# Nanobody edits at the surface of a bacterial STAS domain

The nanobody covers a largely nonpolar patch of helices and adjoining loops on a bacterial STAS domain-containing protein. Leucine, valine and methionine side chains make up much of this surface, with polar and charged groups around them.

Target sequence: MENKNFTLNFKTSGTVTIVEFSGYLAAGVTERLVPEVESRLVQGCRNFLFDFRGVTMLESAAVAGILSTTEKIVDERQGYLAFCNLNDVSQRVLEMVGVFLYAGCFDTAEEAIAEMTD

Starting nanobody (VHH): QVQLVESGGGVVQPGRSLRLSCAASGSTQNIFFMGWYRQAPGKQRELVASILVSDDYRNYADSVKGRFTISRDNSKNTMYLQMNSLKPEDTAVYYCYAFENIRILIDDPEDGIYWGQGTQVTVSS

All structures and binding effects described here are computed, and none is measured. Numbering is sequential along each chain and follows no antibody scheme. Edits are always in the binder, and target residues are labelled as such. Each trial modifies the parent sequence, the best design up to that point.

## CDR3 and CDR2 against the target helices

When E110D+I113Y is introduced into the starting sequence, predicted binding declines. In CDR3, E110 forms a salt bridge with target R92, which the shorter aspartate does not maintain. Y113 keeps the isoleucine's contact with target M96 and adds packing and a hydrogen bond to target R92. Either the lost bridge or the bulkier ring could be responsible.

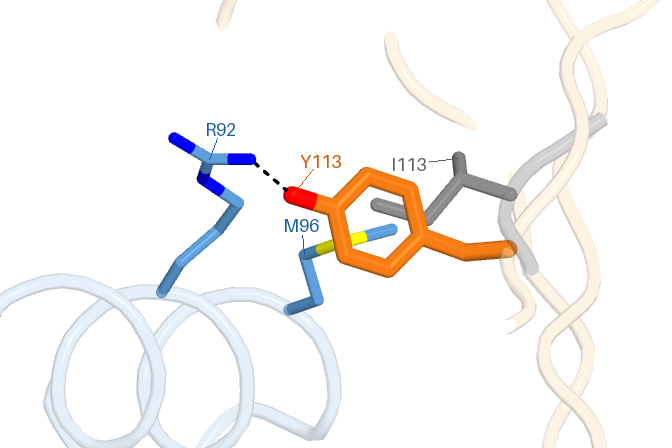
I113Y beside target R92 and M96, with the old side chain gray, the new one orange and target residues blue. The close-ups each come from a single predicted structure, whose polar contacts are dashed; the discussion ignores those that don't recur across predictions.

Modelled binding for L52I+I113Y is likely worse than that of the parent sequence. In CDR2, I52 retains the leucine's contact with target A64 and also reaches target L67. This time Y113 contacts only target M96, and binder N101 loses its hydrogen bond to target S60. The tyrosine is common to both declines, which suggests a poor fit without isolating it.

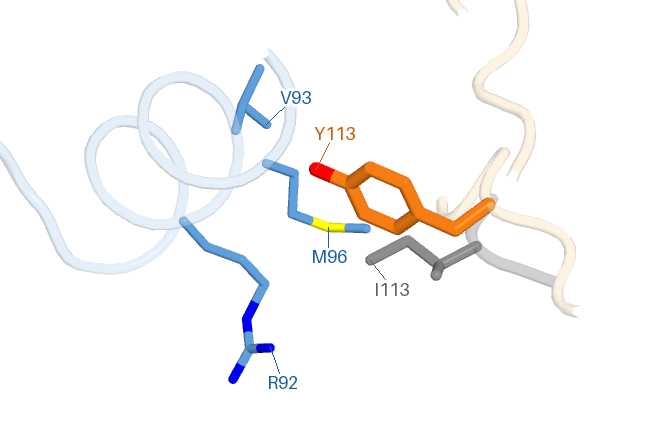
I113Y with target R92, V93 and M96.

F33V+L52I leaves predicted target engagement comparable to the parent sequence, which is kept. Shrinking F33 in CDR1 preserves contact with target V97 but gives up target L67. I52 moves from target A64 to L67 and V97, so one nonpolar side chain may cover what the other vacates.

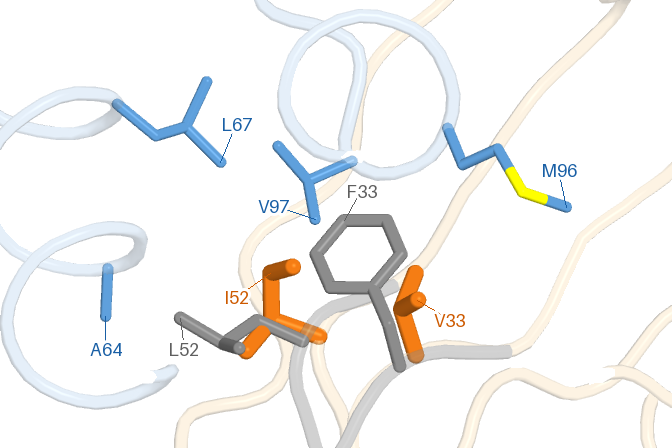
F33V+L52I among target A64, L67, M96 and V97.

## The CDR3 loop

With D107S+E110P, predicted binding holds steady and the parent sequence stays. Position 107 has no persistent target contact as either residue. P110 gives up the salt bridge to target R92 and only grazes target V89 and V93. The bridge therefore appears dispensable, at least in this pairing.

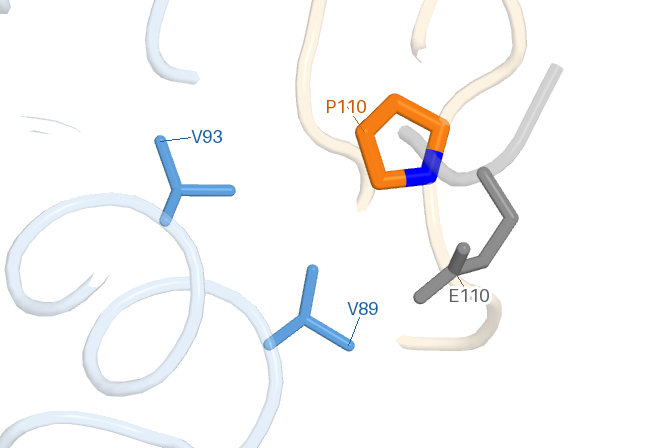
E110P near target V89 and V93, with the old binder laid onto the new pose.

Computed binding for I102F+L105G is likely better than that of the parent sequence, and both edits are carried forward. I102 only brushes target residues 58–60, whereas F102 lies against target E59, S60, V63 and V93, and its backbone hydrogen bonds to target S60. G105 gives up most of the leucine's contact with target M57, while binder I104 gains target S90. The ring plausibly fills space between the two target valines, although the flexible glycine may help the loop settle.

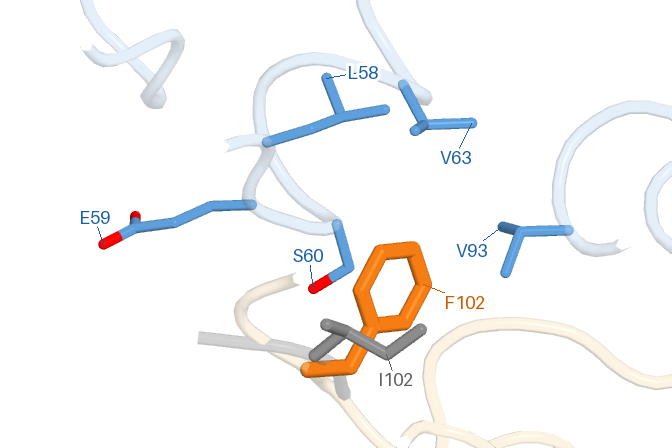
I102F with target L58, E59, S60, V63 and V93.

N101L+F102K reduces predicted engagement relative to the new parent sequence. L101 cannot make the asparagine's side-chain hydrogen bond to target S60 and has only marginal contact. K102 keeps none of the phenylalanine's interactions, and the binder shifts on the target. A charged lysine is probably ill suited to the space between valines.

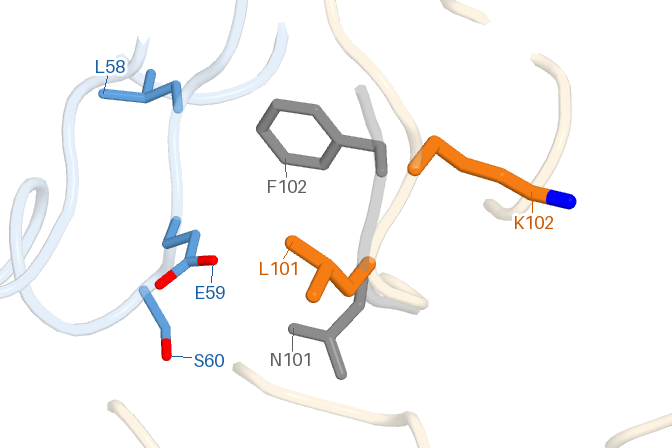
N101L+F102K near target L58, E59 and S60, with the old binder laid onto the new pose.

## Binder position 57 and the target helix around L67

When F33D+Y57V is introduced, predicted binding is about unchanged, and the edits are not kept. D33 still touches target V97 but leaves target L67. In CDR2, V57 retains contact with target E71 but loses the tyrosine's packing and hydrogen bond to target L67. Binder L52 picks up that leucine, which may explain why both rings can go.

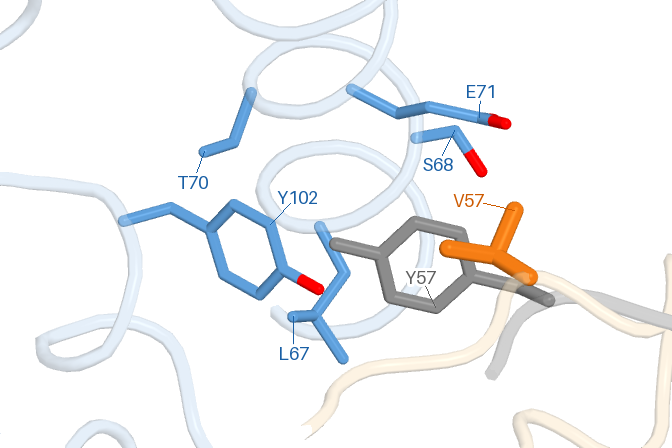
Y57V with target L67, S68, T70, E71 and Y102.

Y57T+N101E+I113L is predicted to bind better than the parent sequence and replaces it. T57 leaves target L67 and barely reaches target E71, while E101 loses the hydrogen bond to target S60. L113 rests on target M96, as the isoleucine does. The new contacts arise elsewhere: binder N59 meets target L67 and hydrogen bonds to target Y102, and binder F99 reaches target M96. Better seating of these neighbors may underlie the gain, but no single edit can be credited.

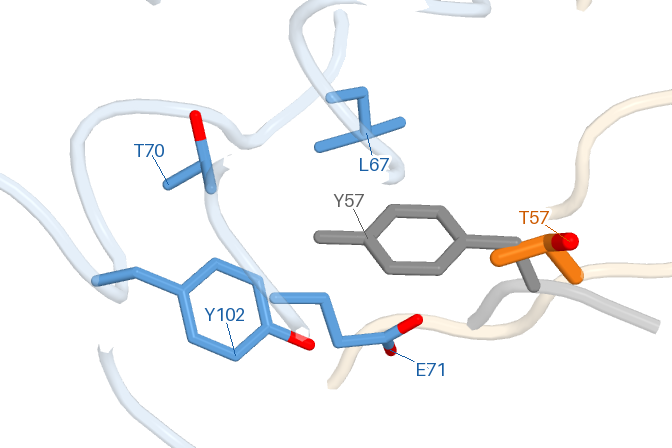
Y57T with target L67, T70, E71 and Y102.

## CDR1 and CDR3 around target L58, S60 and V93

Modelled engagement with T28V+I104L is reduced relative to the parent sequence. Position 28 in CDR1 makes no lasting target contact before or after. Like the isoleucine, L104 forms a backbone hydrogen bond with target L58 and nestles against target L58, V89, S90 and V93. The contacts do not explain the decline.

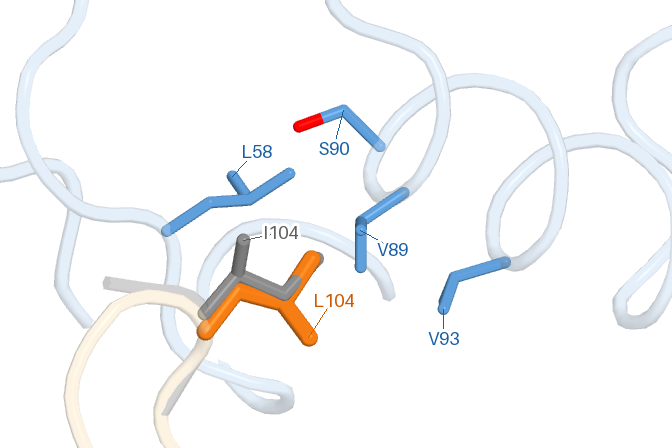
I104L among target L58, V89, S90 and V93.

When F32Q+I104M+L113W is introduced, predicted binding falls sharply. Q32 in CDR1 still touches target S60, and W113 still touches target M96. M104 keeps the backbone bond but no longer packs against target L58 or S90, and binder F102 loses a hydrogen bond to target S60. Looser CDR3 packing, a bulky tryptophan and the loss of the CDR1 ring could each contribute.

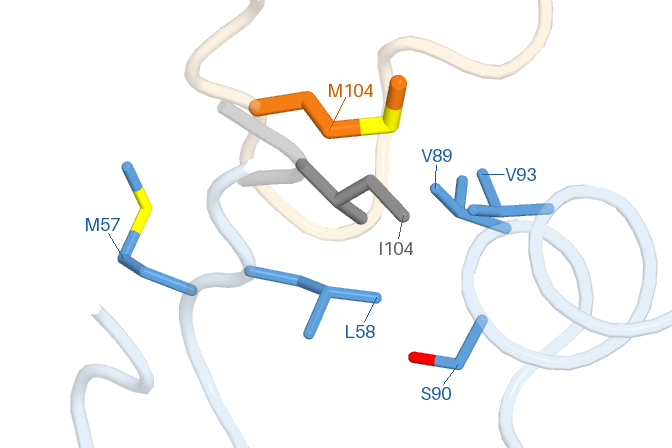
I104M with target M57, L58, V89, S90 and V93.

Computed binding for F32Q+F102T is far worse than that of the parent sequence. Q32 again preserves contact with target S60. The small, polar T102 loses the hydrogen bonds to that serine and no longer reaches target V63 or V93. This is the visible loss, but F32Q accompanies both steep declines and may carry a cost of its own.

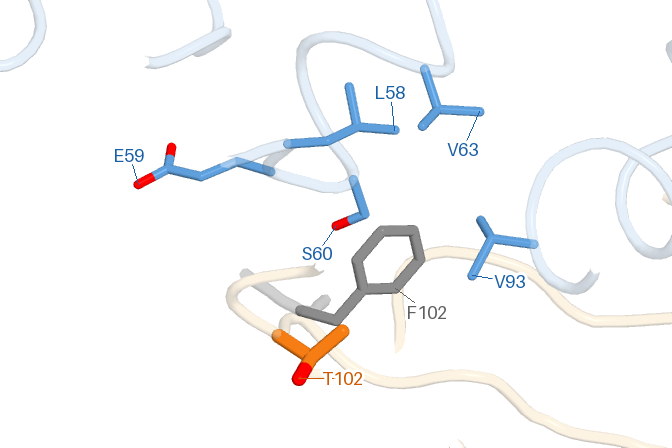
F102T with target L58, E59, S60, V63 and V93.

F33V+V53P+I104L improves predicted engagement and becomes the parent sequence. V33 keeps target V97 and releases target L67, while position 53 in CDR2 remains without steady contact. L104 retains the backbone bond to target L58, though its packing narrows to target V89. Binder F32 now reaches target V97, and framework Y37 packs against and hydrogen bonds to target E95. F33V and I104L each appear earlier without a gain, so the benefit may depend on the combination or on proline shaping CDR2.

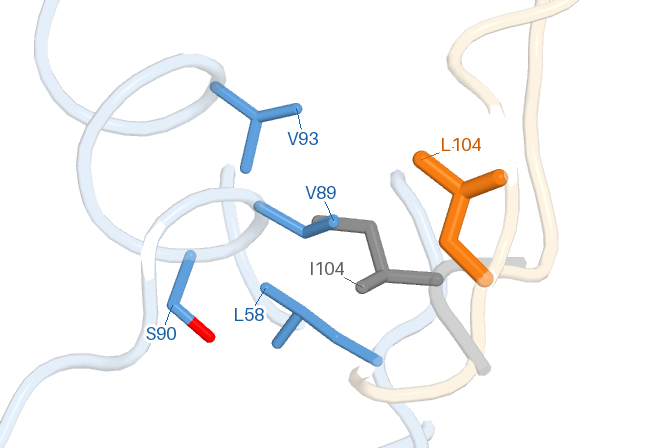
I104L with target L58, V89, S90 and V93.

When F99L+R103I is introduced, predicted binding improves, and both CDR3 edits are retained. L99 withdraws from target V93 and only skims target M96. R103 forms salt bridges with target E2 and E59 and a hydrogen bond to target Y24, but also lies near the like charge of target K4. I103 simply rests against target E59, and binder L104 regains target L58. The arginine's polar contacts may not repay the repulsion and the cost of shedding water, though F99L could equally drive the gain.

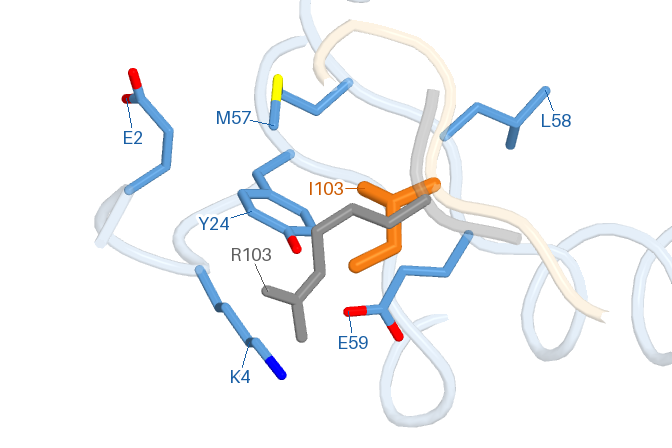
R103I with target E2, K4, Y24, M57, L58 and E59.

## CDR2 and CDR3 around target V97 and S60

S50W+N59A is predicted to bind far worse than the parent sequence. In CDR2, W50 keeps the serine's hydrogen bond to the backbone of target V97 and adds contact with target L67. A59 still touches target Y102 but loses the hydrogen bond to it and the contact with target L67. Binder Y37 and Y97 also lose their hydrogen bonds to target E95 and M96, respectively, suggesting that the large indole displaces neighboring parts of the interface.

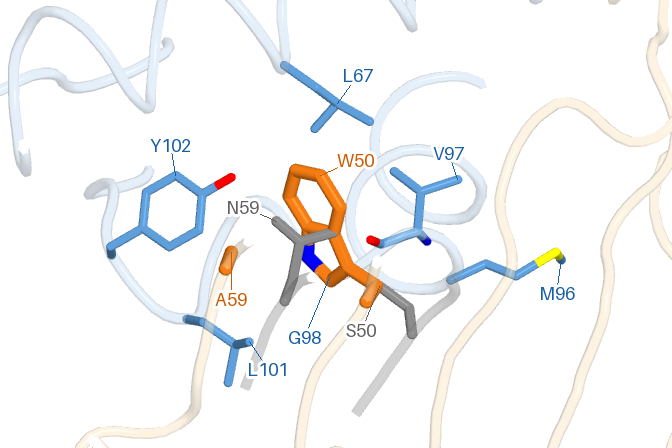
S50W+N59A with target L67, M96, V97, G98, L101 and Y102.

Modelled engagement with S50G+Y97F+F102Q is reduced. G50 and, in CDR3, F97 lack the hydroxyls that bond to the backbone of target V97 and M96, respectively, although F97 still covers the methionine. Q102 preserves the backbone-mediated bonds to target S60 but loses the ring's packing. Each edit removes an interaction, and their costs cannot be separated.

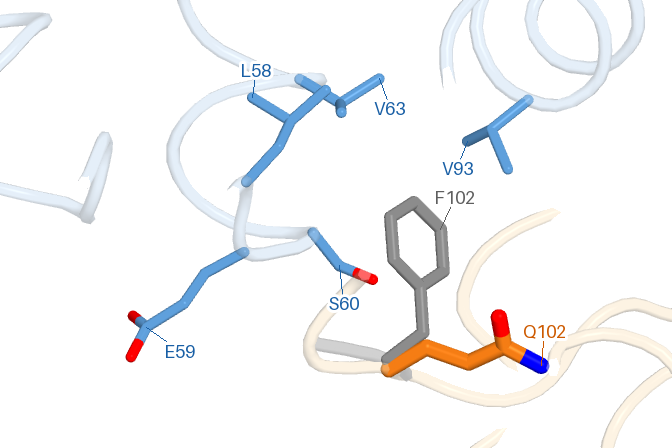
F102Q with target L58, E59, S60, V63 and V93.

When F102D+L104M+L113F is introduced, predicted binding declines. D102 keeps a hydrogen bond to target S60 but none of the packing, and it places a negative charge near target E59. M104 loses the backbone bond to target L58 and the contacts around target V89, touching target E59 instead. F113 extends from target M96 to R92 and V93, which apparently does not compensate.

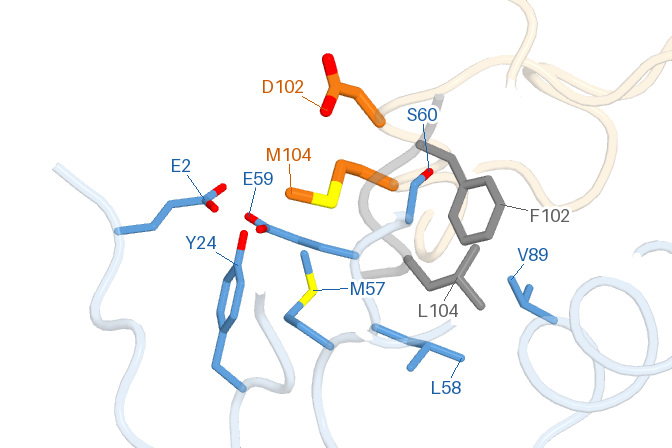
F102D+L104M with target Y24, M57, L58, E59, S60 and V89.

## The assembled interface

The best design comes from the F99L+R103I trial and is predicted to bind far better than the starting nanobody. It carries F33V, V53P, Y57T, F99L, N101E, I102F, R103I, I104L, L105G and I113L.

Final sequence: QVQLVESGGGVVQPGRSLRLSCAASGSTQNIFVMGWYRQAPGKQRELVASILPSDDTRNYADSVKGRFTISRDNSKNTMYLQMNSLKPEDTAVYYCYALEEFILGIDDPEDGLYWGQGTQVTVSS

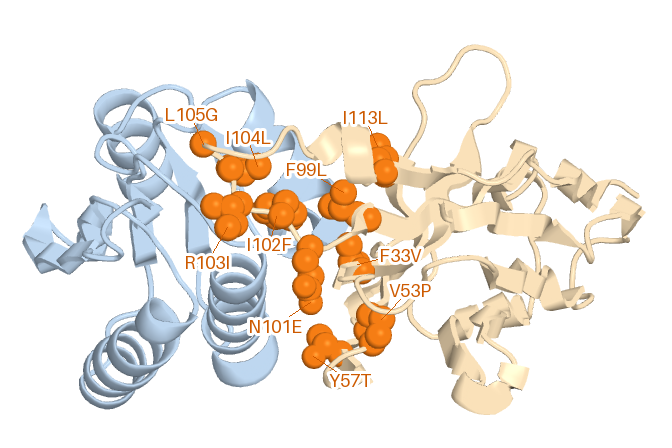
The whole final complex, with the target pale blue, the binder pale orange and side chains that differ from the start as orange spheres.

## What this target wants from a binder

The predictions favor a CDR3 that pairs nonpolar packing with backbone hydrogen bonds. Binder F102 covers target V63 and V93 while bonding to target S60, and every design with a polar or charged replacement fares worse, though always alongside other edits. At binder position 104, leucine or isoleucine fits among target L58, V89, S90 and V93, whereas methionine appears only in declines. Target M96 seems best served by a branched aliphatic residue at binder position 113, since every aromatic tried there accompanies weaker predicted binding.

Around this core, the models favor keeping binder F32 over target S60, V63, A64 and V97. They also favor the hydroxyls of binder S50 and Y97, which bond to the target backbone, and binder N59, which bonds to target Y102. From the framework, Y37 meets target E95, L47 covers target L101, and K65 pairs with target D75.

Rings at binder positions 33, 57 and 99 appear dispensable, as do the salt bridges from positions 103 and 110. The predictions argue against a polar side chain at 102, an aromatic at 113, glutamine at 32, and tryptophan at 50 paired with alanine at 59.